Q: The target is carbonic anhydrase from Methylobacterium symbioticum: MGGLAGCLLCAGTRSFAAEEHHWSYAGATGPDHWGDGDPQALACRAGTEQSPIDIRTTTRASLPRLNLAWKPVAGDVVNNGHTIEVTTPGAGGMDVGGMHYDLVQVHFHAPSEHRIDGRAFPMEAHFVHRHGPSGALGVLGVFLAEGRPNLAFAQVMAAMPERSGGRAPLPAPLALEGLVPASRRYWSYEGSLTTPPCSEIVDWRVCVDPVEVAAADIARFTALYPMNARPIQQANRRFVLVSE
The starting binder is a nanobody, numbered sequentially along its chain: QVQLQESGGGLVQAGGSLRLSCAASGRDFSDYDMGWFRQAPGKEREFVAAISSFAGTTKYVDSVKGRFTISRDNSKNTVYLEMNSLKPEDTAVYYCGAMISLGAISDDVNRFHYWGQGTQVTVSS

A model of the two together, with the target as the first chain:
Amino acid sequence: MGGLAGCLLCAGTRSFAAEEHHWSYAGATGPDHWGDGDPQALACRAGTEQSPIDIRTTTRASLPRLNLAWKPVAGDVVNNGHTIEVTTPGAGGMDVGGMHYDLVQVHFHAPSEHRIDGRAFPMEAHFVHRHGPSGALGVLGVFLAEGRPNLAFAQVMAAMPERSGGRAPLPAPLALEGLVPASRRYWSYEGSLTTPPCSEIVDWRVCVDPVEVAAADIARFTALYPMNARPIQQANRRFVLVSE
Amino acid sequence: QVQLQESGGGLVQAGGSLRLSCAASGRDFSDYDMGWFRQAPGKEREFVAAISSFAGTTKYVDSVKGRFTISRDNSKNTVYLEMNSLKPEDTAVYYCGAMISLGAISDDVNRFHYWGQGTQVTVSS
Repeated sequence: MGGLAGCLLCAGTRSFAAEEHHWSYAGATGPDHWGDGDPQALACRAGTEQSPIDIRTTTRASLPRLNLAWKPVAGDVVNNGHTIEVTTPGAGGMDVGGMHYDLVQVHFHAPSEHRIDGRAFPMEAHFVHRHGPSGALGVLGVFLAEGRPNLAFAQVMAAMPERSGGRAPLPAPLALEGLVPASRRYWSYEGSLTTPPCSEIVDWRVCVDPVEVAAADIARFTALYPMNARPIQQANRRFVLVSE
Repeated sequence: QVQLQESGGGLVQAGGSLRLSCAASGRDFSDYDMGWFRQAPGKEREFVAAISSFAGTTKYVDSVKGRFTISRDNSKNTVYLEMNSLKPEDTAVYYCGAMISLGAISDDVNRFHYWGQGTQVTVSS
């Protein structure tokens, strides 16, 4: 069953064998175009609470303690065509301000998506969580800086599939706490997914301190994804709070 | 929250066709990737097809490629599964699922947080 030729011959308007409306990080389908002509992604163009942002002006606050209760992950590493993602079946969650968020997945960006006073880090990890009752997302962001090897990150990079659509098991249970700084200080703001449909449903918490990872592991990621970061969005009327 | 209701199931002869529909109600249908899963007696719920909220990217389990087509109509908040060349092994309860779109389509049942009640498809030889 086979060739695209069959679909093209059948199909005036019905058989789109090619991926129409594909999004990417460059060119005609890049970030400047994510909201073009597709009502499902209108927030990408017209949203007022978009992410990522450049963290500049912040307000000090007594923020809730960030209580991580992740379990060792016995999941897969997936190359989903836009990033490397770790699946997290049954891996617990986090508690913040009386809300419990279940961990959904972890994925990575290079360079970092958030910036601090215009500065980007080599990479950023996103720990995506979901608050079951409301369906809201809580994403914990962690900057990755070049430095000492990080066992958890090395395990992910060693297992990652090179081809889009590939999936491989983690070689050993993954201890995600190794990818989070010991300090739990964070910036907090309301934002969005950083990929289409750019939905404005994310409670962002970005750790103040980076985690170090090996240069070789950064290079393994950037060999597959040289750039998969959305440009900085306007903060608009939002406050960015920082924990003391 | 989104609520889902499937329809279109029934009894059909092998080689026949059915079209399943899943109507979504609630907020912001455009925020969800949609999927079809199926469960035969004594088996686990298995992935059939998924379609992204953005760009219409699709994914299919190998056993249905070329026979089944998933589509969505965002103006009607509805996702469809066109099933052609049906075989007895396609007999199952078919479930519509929804997950918050995270930019990449998924076939993982644990990522879908909202489900319909299911619709029975029976393919007789």
Where do the two meet?

A: The nanobody's CDR3 loop lies across target strands bearing Glu85, Gln105, Arg130 and Arg167, and reaches the loop around Thr195 and Pro197. CDR2 sits by the target's Trp23, Trp34 and Asp38, and CDR1 by its Gln40 and Ser199. All structures and binding outcomes here are computed, not measured.

Q: The first step puts asparagine in place of Phe54, in CDR2. Is that likely to strengthen binding?

A: No, it probably weakens it greatly. Phe54 nestles among the target's Trp23, Trp34, Asp38, Ala41 and Pro196, while the variant finds no reliable pose. A small polar amide presumably cannot replace a ring in this largely hydrophobic patch.

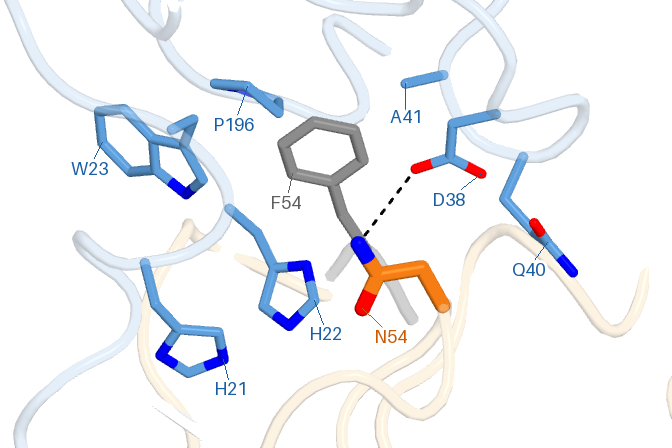
Asparagine in place of Phe54 near the target's Trp23, Asp38 and Pro196, with the old side chain gray, the new one orange and target residues blue. Here and below, any dashes link polar atoms that lie close in one sampled model; some don't hold up in repeat predictions, and the text doesn't count them.

Q: Would tyrosine in place of Ser101, in CDR3, be worth keeping?

A: No, predicted binding declines sharply. Ser101 rests against the target's Pro197, and with tyrosine the placement of the nanobody becomes uncertain. There may be no room for a bulky ring.

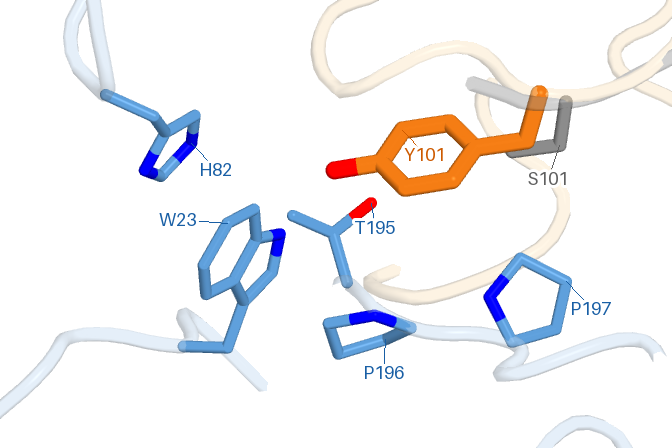
Tyrosine in place of Ser101, overlaid on the earlier pose beside the target's Trp23, Pro196 and Pro197.

Q: Tell me plainly whether arginine in place of Ser53, in CDR2, helps or harms.

A: It harms predicted binding badly. Ser53 only grazes the target's Gln40 and Pro197, yet the variant has no convincing docked position. A long, charged side chain may be hard to accommodate here.

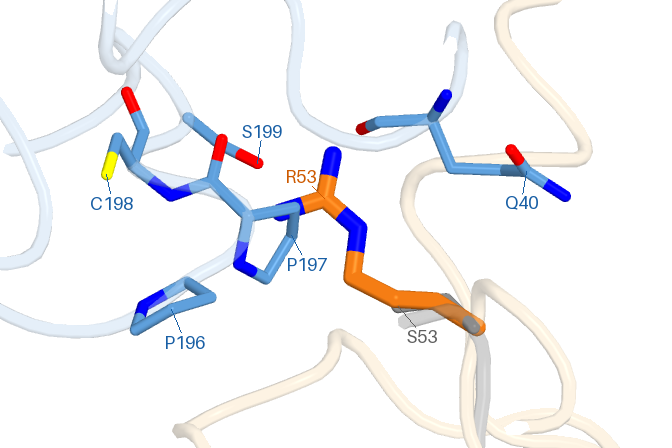
Arginine in place of Ser53, overlaid on the earlier pose near the target's Gln40 and Pro197.

Q: With leucine in place of Ala55, also in CDR2, does the binder gain or lose affinity?

A: It gains predicted affinity. Alanine hardly reaches the target's His22 and Asp38, whereas leucine packs against His22 and its backbone hydrogen-bonds to Asp38. The larger nonpolar side chain seems to fill unused space. Meanwhile, the binder's Leu102 trades contact with the target's Val128 for Leu193. This variant becomes the working design.

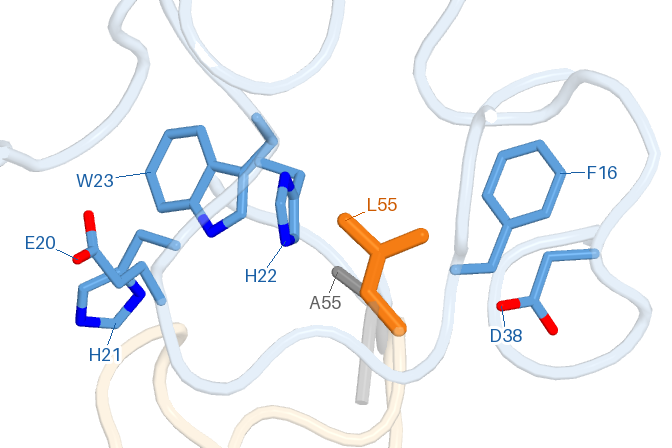
Leucine in place of Ala55, beside the target's His22, Trp23 and Asp38.

Q: What happens to binding with tyrosine in place of Phe54 and, in CDR3, isoleucine in place of Gly103 and tyrosine in place of Asp107?

A: It likely falls a long way, and no dependable pose emerges. The step disturbs Phe54's packing, Gly103's backbone hydrogen bond to the target's Trp23, and Asp107's salt bridge with the target's Arg167. Added bulk or lost charge could be responsible, but no single mutation can be blamed.

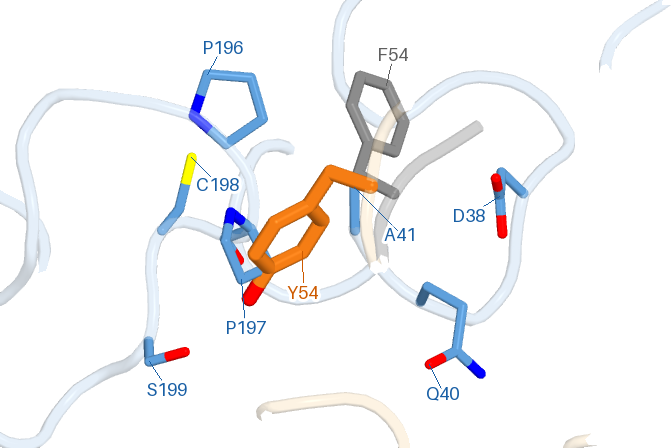
Tyrosine in place of Phe54, overlaid on the earlier pose near the target's Asp38, Ala41 and Pro196.

Q: Relative to the working design, does leucine in place of Tyr114, at the end of CDR3, lose or gain affinity?

A: Neither, as predicted binding is about the same. Tyrosine hydrogen-bonds to the target's Arg130 and lies against it, while leucine scarcely touches it. The binder's Gln1 picks up a hydrogen bond to that arginine, which may compensate. The working design keeps Tyr114.

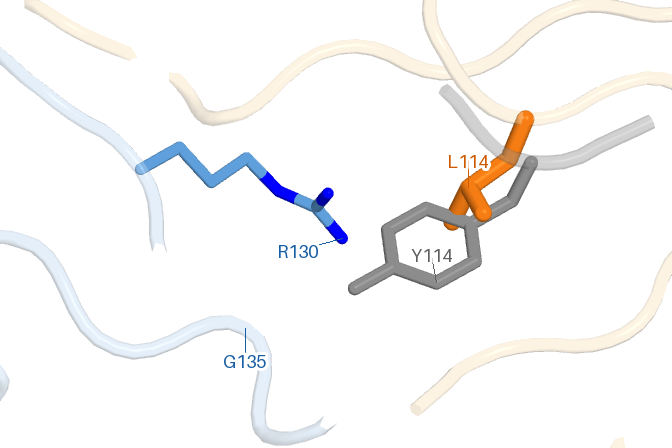
Leucine in place of Tyr114, near the target's Arg130 and Gly135.

Q: Take glutamate in place of Thr57 and arginine in place of Thr58, both in CDR2, with glutamine in place of Arg111 in CDR3. Are they likely to strengthen binding?

A: Yes, likely. Thr57 leans on the target's Glu20, whereas Glu57 packs against and hydrogen-bonds to His22. Position 58 goes from brushing the target's Ala18 and Glu19 to no lasting contact. Gln111 replaces a salt bridge to the target's Glu85 with a hydrogen bond, and packs against Val104 and Gln105. Elsewhere, the binder's Asp31 loses its hydrogen bond to the target's Ser199. The credit cannot be divided, and all three mutations enter the working design.

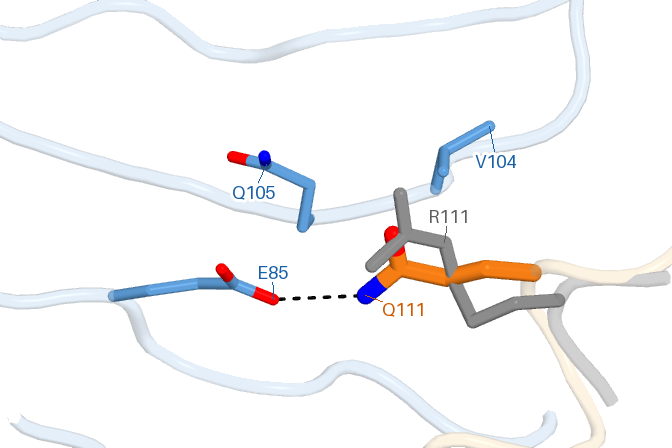
Glutamine in place of Arg111, with the target's Glu85, Val104 and Gln105.

Q: If isoleucine were adopted in place of Phe54, would it be worth keeping?

A: No, modelled binding declines steeply. Isoleucine meets the target's Pro197 instead of Trp23, Asp38, Ala41 and Pro196, and the binder's Leu55 and Glu57 lose their packing on His22. Being hydrophobic appears insufficient here; the ring's flat shape probably matters.

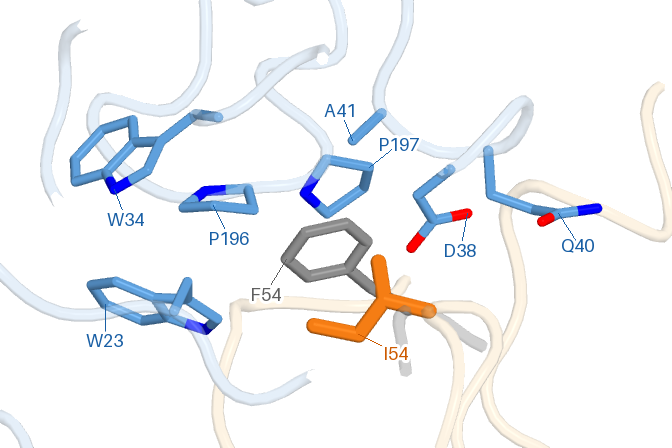
Isoleucine in place of Phe54, among the target's Trp23, Asp38, Pro196 and Pro197.

Q: Do histidine in place of Phe54, proline in place of Leu55 and phenylalanine in place of CDR3's Leu102 together help or harm?

A: They do great harm to predicted binding, leaving no trustworthy pose. In the working design, Phe54 and Leu55 cover the target's Trp23 region, while Leu102 packs against its Gln105 and makes a backbone hydrogen bond to Thr195. Histidine is more polar, proline restricts the backbone and phenylalanine adds bulk, so any of them could contribute.

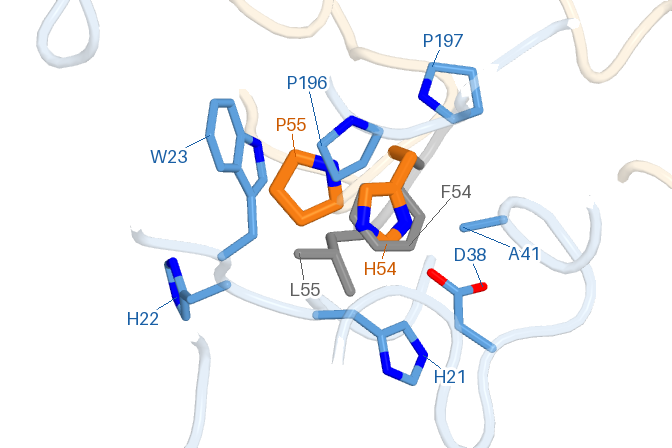
Histidine in place of Phe54 and proline in place of Leu55, near the target's His22, Trp23 and Asp38.

Q: Does the variant with serine in place of Asp107 gain or lose affinity?

A: It loses predicted affinity. Aspartate forms a salt bridge with the target's Arg167, which the short, neutral serine only skims. Losing the charge pair is the likely cost.

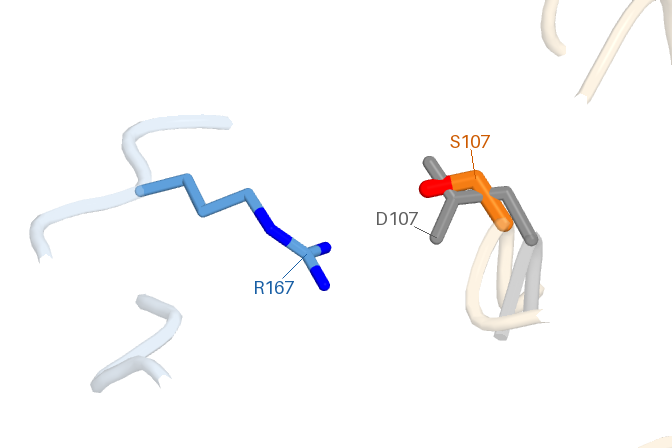
Serine in place of Asp107, opposite the target's Arg167.

Q: What happens to binding with asparagine in place of Asp107?

A: It likely drops a great deal. Asparagine has nearly aspartate's shape without its charge, and it too makes little contact with the target's Arg167, which suggests the charge matters. Contacts also shift elsewhere, with the binder's Gly103 losing a backbone hydrogen bond to the target's Pro196, but they do not clearly explain why it fares worse than serine.

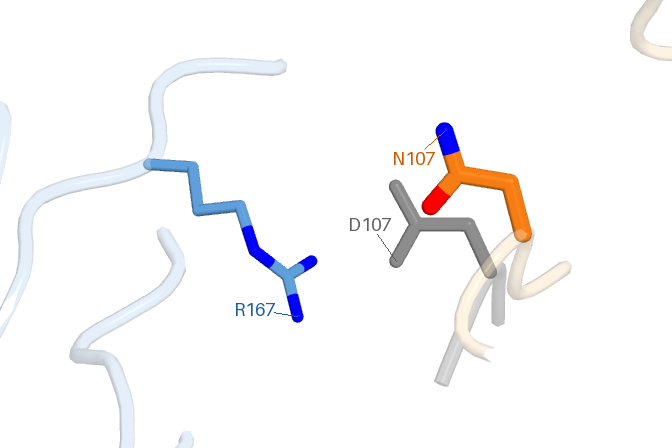
Asparagine in place of Asp107, opposite the target's Arg167.

Q: Against the working design, is affinity lost or gained with glutamate in place of Ser53, glutamate in place of Asp107 and alanine in place of CDR3's Asn110?

A: Much is lost, by prediction. Glu53 packs against the target's Gln40 more than serine does, and Ala110 keeps asparagine's contact with Pro89. Glu107 retains the negative charge yet loses the salt bridge to Arg167. Side-chain length may therefore matter too, though this step does not isolate it.

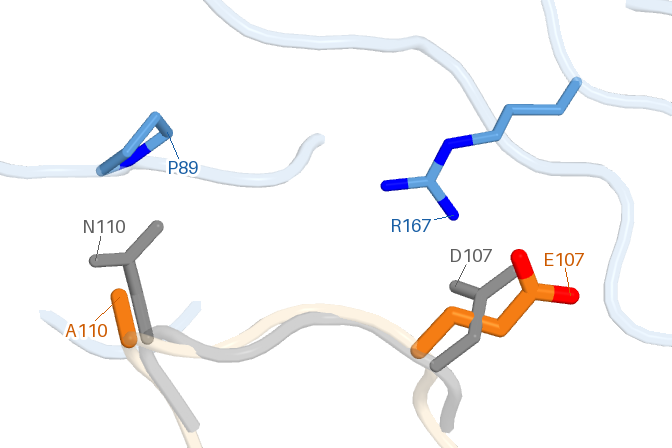
Alanine in place of Asn110 and glutamate in place of Asp107, with the target's Pro89 and Arg167.

Q: Is tyrosine in place of Asp31, in CDR1, likely to strengthen binding?

A: Yes, it likely does. Asp31 by now only brushes the target's Ser199, while tyrosine lies against both Ser199 and Ile201, plausibly covering nonpolar surface that suits a carboxylate poorly. The binder's Arg27 and Ser53 gain hydrogen bonds to the target's Ser134 backbone and Gln40 respectively, although Glu57 loses its packing on His22. Tyr31 joins the working design.

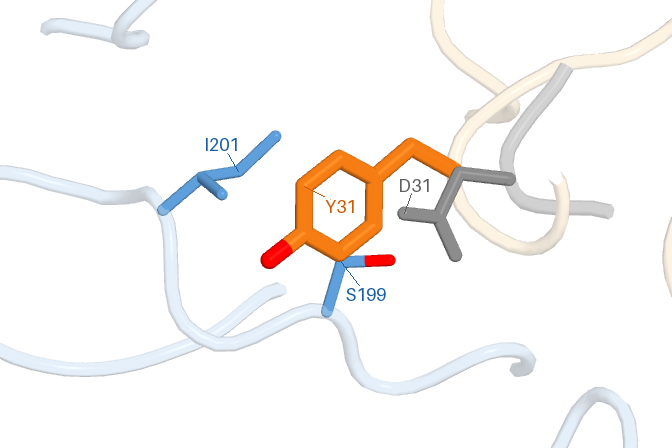
Tyrosine in place of Asp31, beside the target's Ser199 and Ile201.

Q: Would tryptophan in place of Phe54, methionine in place of Leu55 and tyrosine in place of CDR3's Ala104 be worth adopting together?

A: No, computed binding declines heavily. Trp54 keeps the target's Trp23 and Asp38 but exchanges Trp34, Ala41 and Pro196 for His22 and Pro197. Met55 makes backbone hydrogen bonds to His22 and Asp38 but gives up leucine's packing on His21 and His22. Tyr104 adds the target's His82 to alanine's contact with Asn80. The binder's Ser53 and Asn74 also lose their hold on Gln40. The combined bulk may displace the loops, with no one mutation clearly at fault.

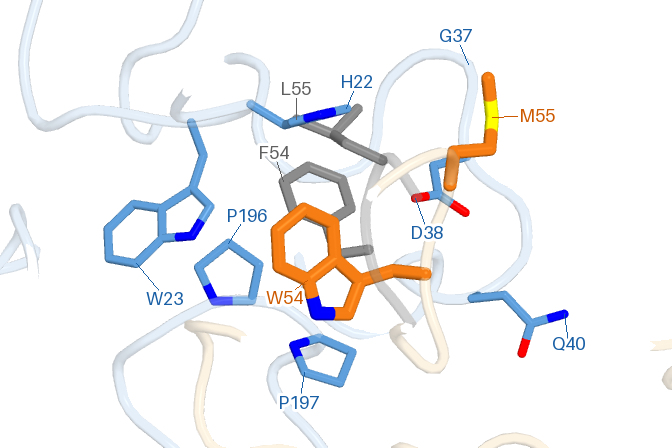
Tryptophan in place of Phe54 and methionine in place of Leu55, near the target's His22, Trp23, Asp38 and Pro197.

Q: Plainly, does leucine in place of Ile100, in CDR3, help or harm?

A: It harms predicted binding severely. Isoleucine packs against the target's Arg130, Leu137 and Ile201; leucine keeps Leu137 and Ile201 but loses Arg130. The binder's Tyr31 also slips off Ile201. Moving the side-chain branch may spoil a close fit, though these changes seem modest for so large a drop.

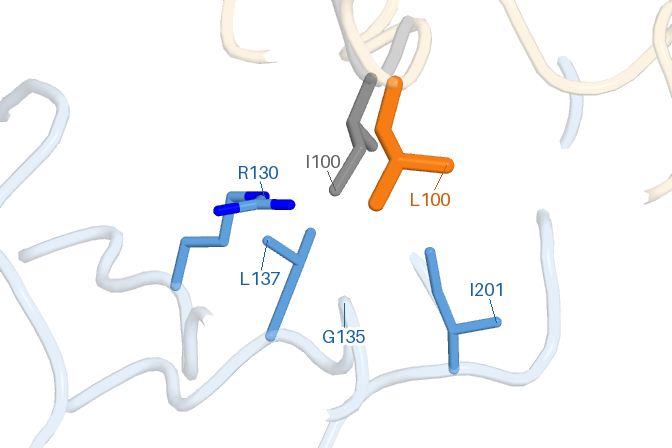
Leucine in place of Ile100, among the target's Arg130, Leu137 and Ile201.

Q: Does glycine in place of Leu55 gain or lose affinity?

A: It is expected to lose affinity. Leucine's packing on the target's His21 and His22 and its backbone hydrogen bond to Asp38 give way to faint contacts along Ala18 to His21. The binder's Phe54 also loses the target's Trp34. As with alanine, the side chain seems too small, and glycine may loosen the loop. Leu55 stays.

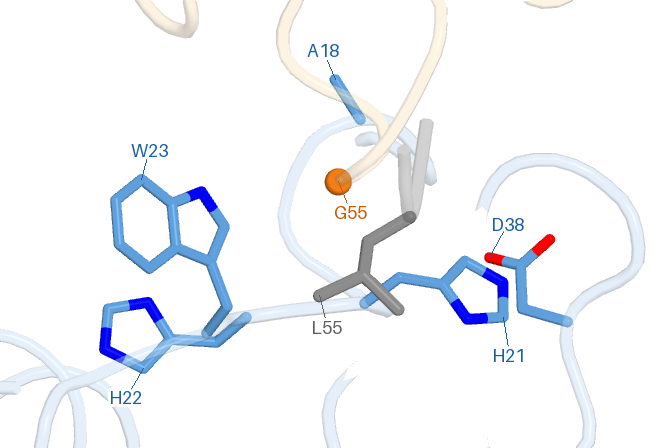
Glycine in place of Leu55, near the target's His21, His22 and Asp38.

Q: Which design is best overall?

A: The one carrying Tyr31, Leu55, Glu57, Arg58 and Gln111, predicted to bind far better than the start, with a confidently modelled interface: QVQLQESGGGLVQAGGSLRLSCAASGRDFSYYDMGWFRQAPGKEREFVAAISSFLGERKYVDSVKGRFTISRDNSKNTVYLEMNSLKPEDTAVYYCGAMISLGAISDDVNQFHYWGQGTQVTVSS

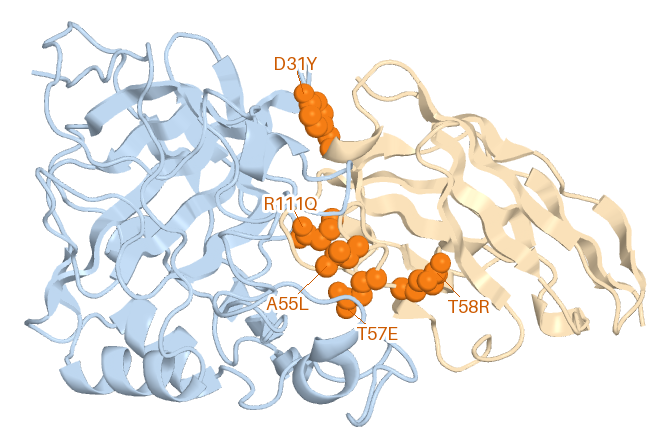
The final complex, with the target pale blue, the binder pale orange and side chains that differ from the start as orange spheres.

Q: What does this target want from a binder?

A: The predictions favor phenylalanine at binder position 54 against the target's Trp23, Trp34 and Pro196, isoleucine at 100 against Arg130, Leu137 and Ile201, and aspartate at 107 paired with Arg167. They also favor leucine at 55 over His21 and His22, and tyrosine at 31 over Ser199 and Ile201. Leu102 and Gly103 supply backbone hydrogen bonds to the target's Thr195 and Trp23, though neither is changed alone. Glu57, Arg58 and Gln111 are supported only as a group, and position 114 tolerates leucine.

The predictions argue against long or bulky side chains at 53 and 101, a very small one at 55, and losing the charge at 107. Even conservative swaps at 54, 100 and 107 fare poorly, so modelled binding appears to depend on exact shape as well as chemical class.